The target is nuclear transport factor 2 from Annelida.

Target sequence: MNPTKPAWELLGEEFVKTYYTTFEHHRDQLIALYSPDAMFTFEEHKAQGQAAIKEILTKLRFGSIQHVVTKVDCQPTSDSGIIVLVTGRLKADNDHPHGFSQTFFIKPCNNSYFICHDIFRLSIHDM

Starting minibinder: MSEKEEMRELIKYLKEVFERLKKRGDGRNDVRVIFIMRLIKRLKKSMGDGNDEFVEFFEEIKK

Folding the sequences together gives this model.
């Protein structure tokens, strides 16, 4: 018997691929994946709403970035959402690779699936 | 409901979203359109239905 992944797992995995491809190559389009009132944490930076999130994303200072996703964990929620945990490494420009984790909560809406919550953290000890 | 029936319902929903995005004139380079088309393809493959000519045609146009 061939194992079959549930639909919500396939959705979460495909969303992750779309997210990082967009982040790496089409960052100006990334904001379209966020709900209008999404909550966003990027290290010490916190924002809510598309305008504030876009400001943080456009101010990131690197010429290139590559993500290597090690694991994607997905869980469906009772309100038709999907919690997605991403674990991996990233390399900005010529820096050494850094570990990271990122959590998405995505929900369906009339126009697609949207990020309602996004928490990004580099895997380094906080001093 | 079986996993295949759940996937068919999701695909039906995703096709409706795709049509709304096209009607608004967002175009096929819209990241949301690309996501939806790739997800539909992946769901159909998981169900063993093979490639949908509609989805493959759209993906060829994107290349």
């Amino acid at each position: 018997m061939n194992p079959t992944k549930p639909a919500w797992e396939l959705l979460g995995e495909e969303f992750v691929k779309t997210y990082y491809t967009t982040f790496e190559h089409h960052r100006d389009q990334l904001i379209a994946l966020y709900s209008p009132d999404a909550m966003f944490t990027f290290e010490e930076h916190k924002a809510q709403g598309q305008a504030a999130i876009k400001e943080i994303l456009t101010k990131l200072r690197f010429g290139s970035i590559q993500h290597v996703v090690t694991k994607v964990d997905c869980q469906p929620t009772s309100d038709s959402g999907i919690i997605v945990l991403v674990t991996g490494r990233l390399k900005a420009d010529n820096d050494h690779p850094h570990g990271f984790s990122q959590t998405f909560f995505i929900k369906p809406c009339n126009n697609s699936y949207f990020i309602c919550h996004d928490i990004f953290r580099l895997s380094i000890h906080d001093m | 409901m079986s996993e295949k029936e759940e996937m068919r319902e999701l695909i039906k929903y995703l096709k409706e979203v795709f049509e709304r995005l096209k009607k608004r004139g967002d175009g096929r380079n819209d990241v949301r359109v690309i996501f939806i088309m790739r997800l539909i393809k992946r769901l159909k493959k998981s169900m063993g239905d093979g490639n949908d000519e509609f989805v493959e045609f759209f993906e060829e146009i994107k290349k």

All structures and binding effects here are computed estimates that only experiments could confirm.

How does the variant changing binder leucine 39 to alanine fare against the template, the best design so far and initially the starting minibinder?

Result: It is predicted to fare about equally, so the template stays. Leu39, in the second helix, rests against target Leu11 and Glu14, which alanine only grazes. This design seems able to spare that packing.

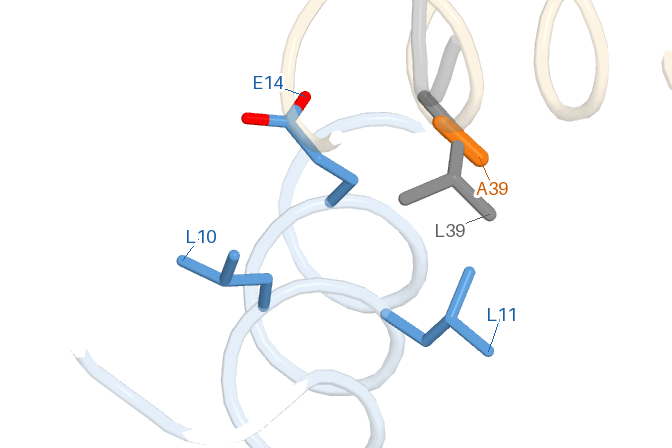
Leucine 39 to alanine near target Leu10, Leu11 and Glu14, with the old side chain gray, the new one orange and target residues blue. The close-ups each come from a single predicted structure, whose polar contacts are dashed; the text goes by what most predictions agree on, which may be fewer bonds.

Does changing binder arginine 42 to asparagine cost affinity?

Result: Yes, predicted affinity is lost. Arg42 forms salt bridges with target Glu13 and Glu14 and packs against Leu10. Short, neutral asparagine probably cannot replace that pairing, though the variant's placement is too uncertain to tell.

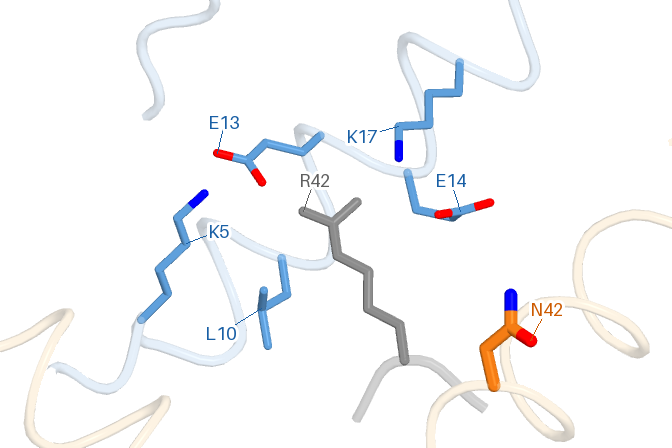
Arginine 42 to asparagine, overlaid on the earlier pose, near target Leu10, Glu13 and Glu14.

Is the variant changing binder phenylalanine 35 to arginine and arginine 42 to lysine affinity-enhancing, affinity-reducing or neutral?

Result: Affinity-reducing, by prediction, with no reliable binding arrangement. Phe35 lies against target Leu11, Glu14, Phe15 and Thr18, a largely nonpolar patch that may suit arginine poorly. Lysine keeps the charge at 42 but alters its reach. Either replacement could be responsible.

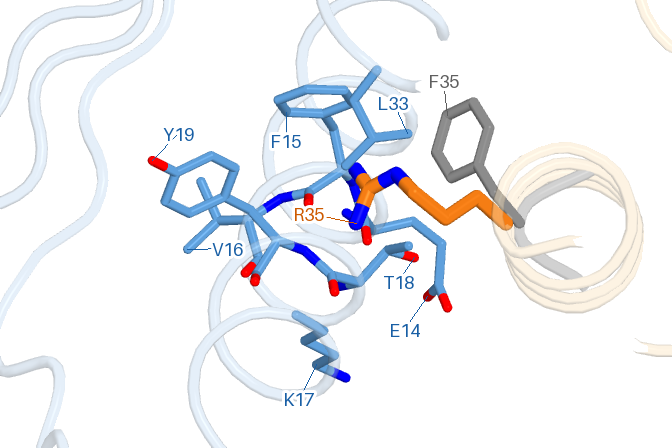
Phenylalanine 35 to arginine, overlaid on the earlier pose, near target Glu14, Phe15 and Thr18.

Is binder leucine 10 to alanine an upgrade over the template?

Result: No, it is a predicted downgrade. Leu10, in the first helix, packs against target Tyr113. The variant cannot be placed with confidence, but alanine is probably too small to cover that aromatic ring.

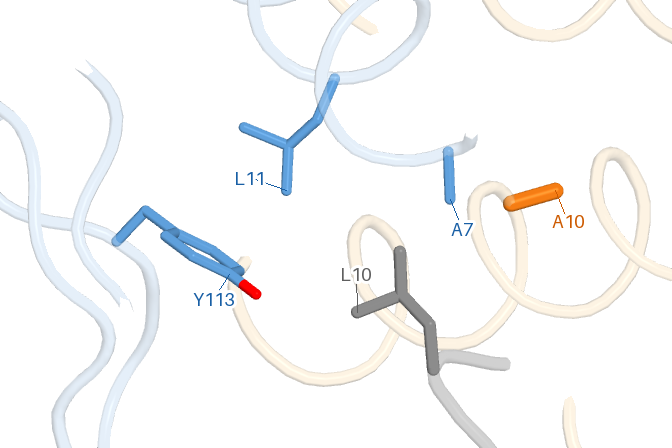
Leucine 10 to alanine, overlaid on the earlier pose, near target Ala7, Leu11 and Tyr113.

Is binding impaired by changing binder methionine 7 to leucine and isoleucine 36 to phenylalanine?

Result: Yes, predicted binding is impaired. Met7 touches target Ala7, while Ile36 just brushes Ser112. Branched leucine or bulky phenylalanine might fit poorly, but the variant's position is uncertain and their effects cannot be separated.

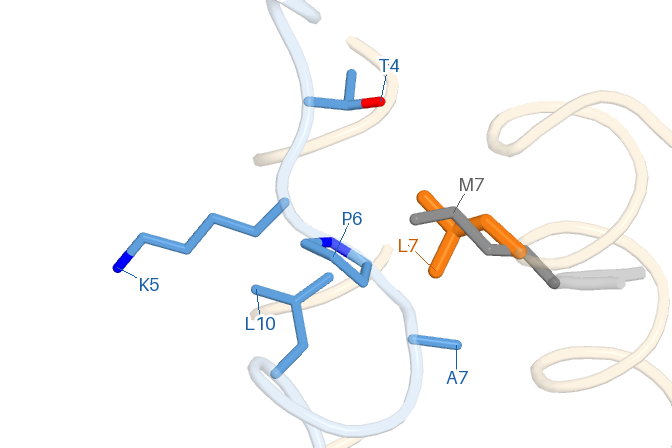
Methionine 7 to leucine near target Pro6, Ala7 and Leu10.

How does the variant changing binder arginine 20 to alanine compare with the template?

Result: It fares about equally in the prediction, and the template stays. Arg20 hydrogen-bonds to the backbone of target Asn110, whereas alanine makes no lasting contact. That bond apparently adds little, perhaps because water competes for it.

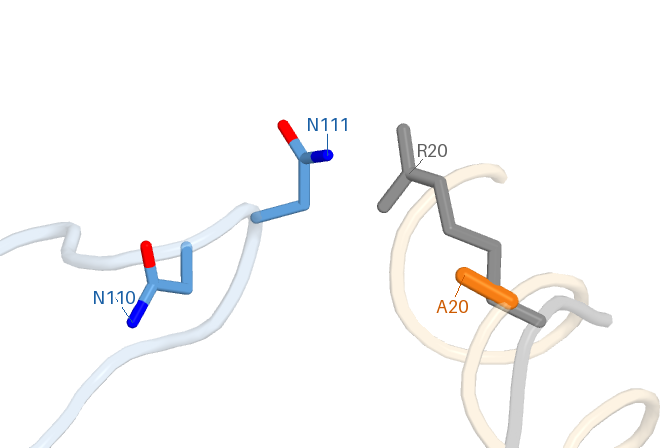
Arginine 20 to alanine near target Asn110 and Asn111.

Does the variant changing binder arginine 32 to serine and arginine 38 to phenylalanine lose affinity?

Result: Yes, it is expected to, and its placement is unreliable. Arg32 leans on target Ala32 and Ser112, and Arg38 on Glu14. Serine has less reach, and phenylalanine removes a positive charge beside an acidic residue. Either could matter.

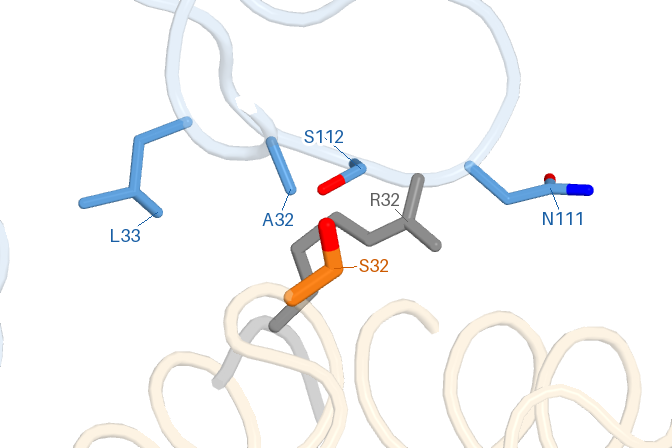
Arginine 32 to serine near target Ala32, Leu33 and Ser112.

Does changing binder leucine 21 to methionine and leucine 43 to lysine enhance affinity, reduce it or leave it unchanged?

Result: It reduces computed affinity and leaves the binder's position in doubt. Leu21 hardly reaches target Asn111, while Leu43 packs against Ala7 and Leu10. A charge on that nonpolar patch is a plausible cause, though it is not tested alone.

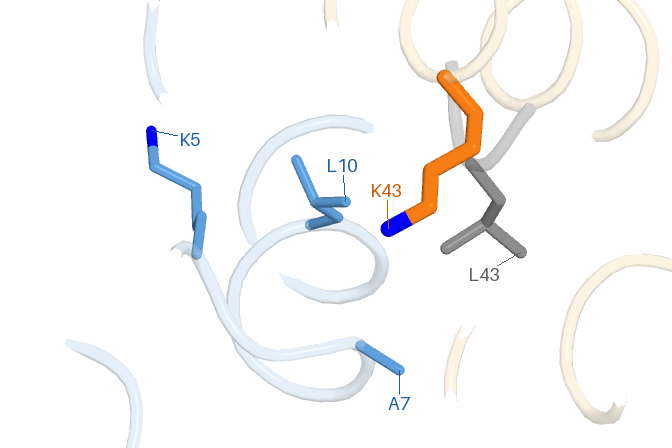
Leucine 43 to lysine near target Lys5, Ala7 and Leu10.

Is changing binder glutamate 3 to leucine and valine 17 to glutamine an upgrade?

Result: Yes, a large predicted upgrade, and this variant becomes the template. Glu3 only skims target Thr4, whereas leucine packs against Pro3 and Pro6, and binder Lys4 and Met7 also reach Pro3. Gln17 keeps valine's packing on target Asn111 and Ser112 and adds a hydrogen bond to the Asn111 backbone. Both the nonpolar contact and the polar one may contribute.

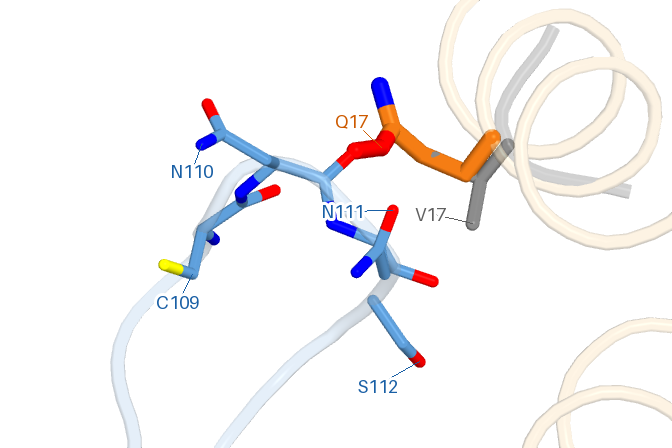
Valine 17 to glutamine near target Asn110, Asn111 and Ser112.

Is binding impaired by binder glutamine 17 to asparagine?

Result: Not at all; predicted binding is enhanced, making this the template. The shorter amide still touches target Asn111 but gives up its backbone hydrogen bond and its contact with Ser112. Binder Tyr13 now packs against Asn111 and hydrogen-bonds with it, suggesting that asparagine lets the target's loop settle against the first helix.

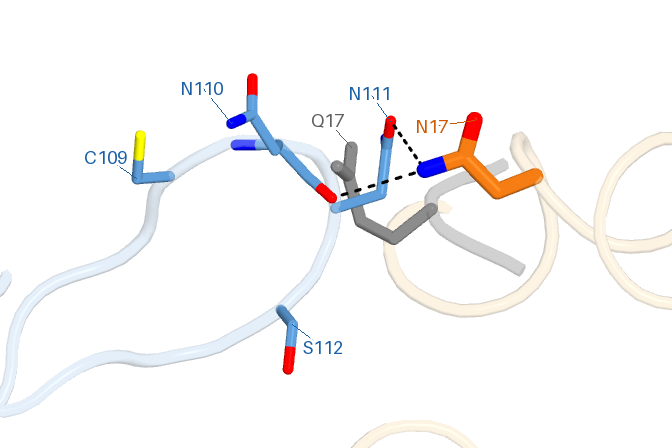
Glutamine 17 to asparagine near target Asn110, Asn111 and Ser112.

How does the variant changing binder leucine 3 to alanine and glutamate 16 to alanine fare?

Result: It is predicted to fare better and becomes the template. Position 3 loses its packing along target Pro3 to Pro6, while position 16 trades a hydrogen bond to Asn111 for simple packing. These contacts do not explain the gain. Alanine's preference for helices might help, but neither replacement can be credited alone.

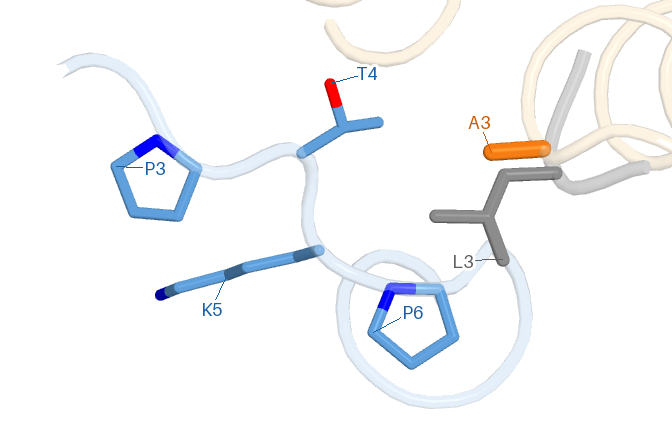
Leucine 3 to alanine near target Pro3, Thr4, Lys5 and Pro6.

Does binder leucine 39 to alanine lose affinity when made in this template?

Result: Yes, this time predicted affinity falls. Contact with target Leu11 and Glu14 again dwindles. Binder Arg32 also leaves Phe114, although Phe35 gains Tyr113 and Arg42 gains packing on Glu14. The value of leucine's bulk evidently depends on the surrounding design.

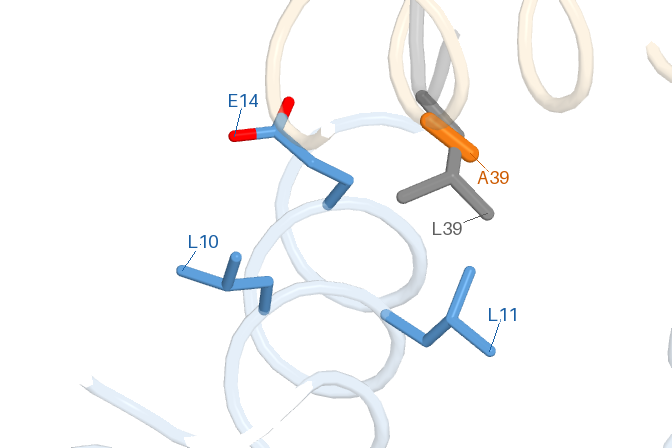
Leucine 39 to alanine near target Leu10, Leu11 and Glu14.

Is binder asparagine 29 to serine affinity-enhancing, affinity-reducing or neutral?

Result: Affinity-reducing, as modelled. Both residues, in the loop between the helices, hydrogen-bond through their backbone to target Gln29, so the contacts leave the loss unexplained. Asparagine may better support the loop's shape.

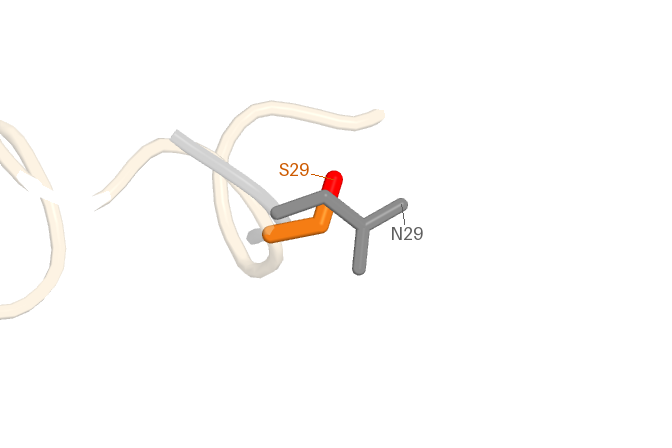
Asparagine 29 to serine, with no target residue near enough to draw.

Is binder isoleucine 36 to leucine an upgrade?

Result: No, the prediction is a downgrade. Both side chains pack against target Ser112, but the variant loses a hydrogen bond that binder Asn17 makes to Asn111 in the current template. Different branching may nudge this target loop out of position.

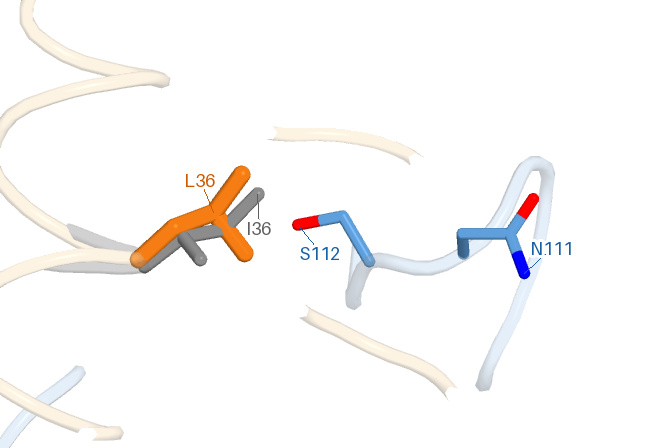
Isoleucine 36 to leucine near target Asn111 and Ser112.

Is binding impaired by changing binder asparagine 17 to methionine and serine 46 to aspartate?

Result: Yes, predicted binding is severely impaired. Met17 packs against target Asn111 and Ser112, but the hydrogen bonds to Asn111 from binder positions 17 and 13 disappear. Ser46 scarcely meets target Thr4 and Leu10, while aspartate hydrogen-bonds to Thr4 and packs against Pro3 and Leu10. Those additions do not rescue the pair.

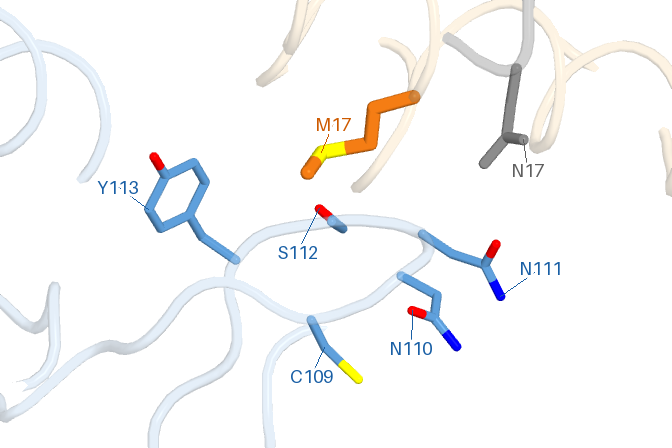
Asparagine 17 to methionine near target Asn111, Ser112 and Tyr113.

How does binder asparagine 17 to methionine fare on its own?

Result: It is predicted to fare far worse, so this replacement alone suffices for a large loss. Methionine spreads across target Pro108, Asn111, Ser112 and Tyr113, and binder Arg20, Leu21 and Arg32 gain contacts. Yet Asn17's hydrogen bond is gone, and Tyr13 loses its hold on Asn111. The long nonpolar chain probably disrupts a polar network worth more than the added packing.

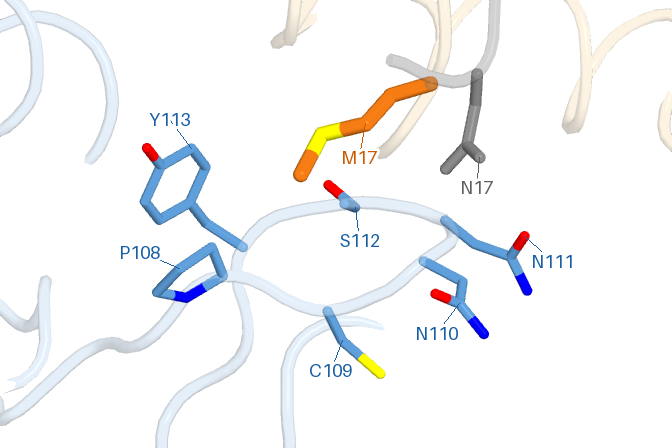
Asparagine 17 to methionine, with the old binder overlaid on the new pose, near target Pro108, Asn111, Ser112 and Tyr113.

The best design overall carries three replacements from the start: glutamate 3 to alanine, glutamate 16 to alanine and valine 17 to asparagine. It is predicted to bind far better than the starting minibinder, with a confidently modelled interface.

Final sequence: MSAKEEMRELIKYLKANFERLKKRGDGRNDVRVIFIMRLIKRLKKSMGDGNDEFVEFFEEIKK

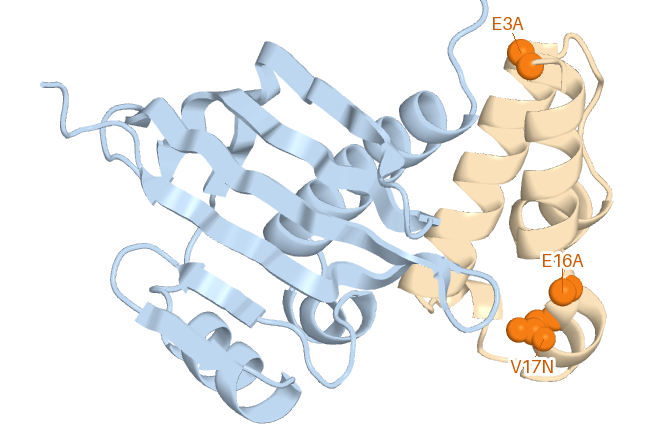
The final complex, with the target pale blue, the binder pale orange and side chains that differ from the start as orange spheres.

Against the target's Pro108 to Tyr113 stretch, the predictions favor a short amide at binder position 17, alongside Tyr13, which hydrogen-bonds to the backbone of target Cys109, Asn111 and Ser112. They also favor keeping binder Leu10 against target Tyr113, Ile36 against Ser112, and Asn29 in the connecting loop. Alanines at binder positions 3 and 16 are favored as a pair.

Along the target's first helix, they favor binder Arg42 beside the acidic Glu13 and Glu14, and the nonpolar bulk of Leu39 against Leu11. Binder Met7, Arg32, Phe35, Arg38 and Leu43 also line the interface and seem worth keeping, though each is changed only in a pair. The predictions argue against methionine at binder position 17, against shortening and neutralizing Arg42, and against trimming Leu10 or, in the improved design, Leu39. Extra contacts are a poor trade when they cost the hydrogen bonds around target Asn111.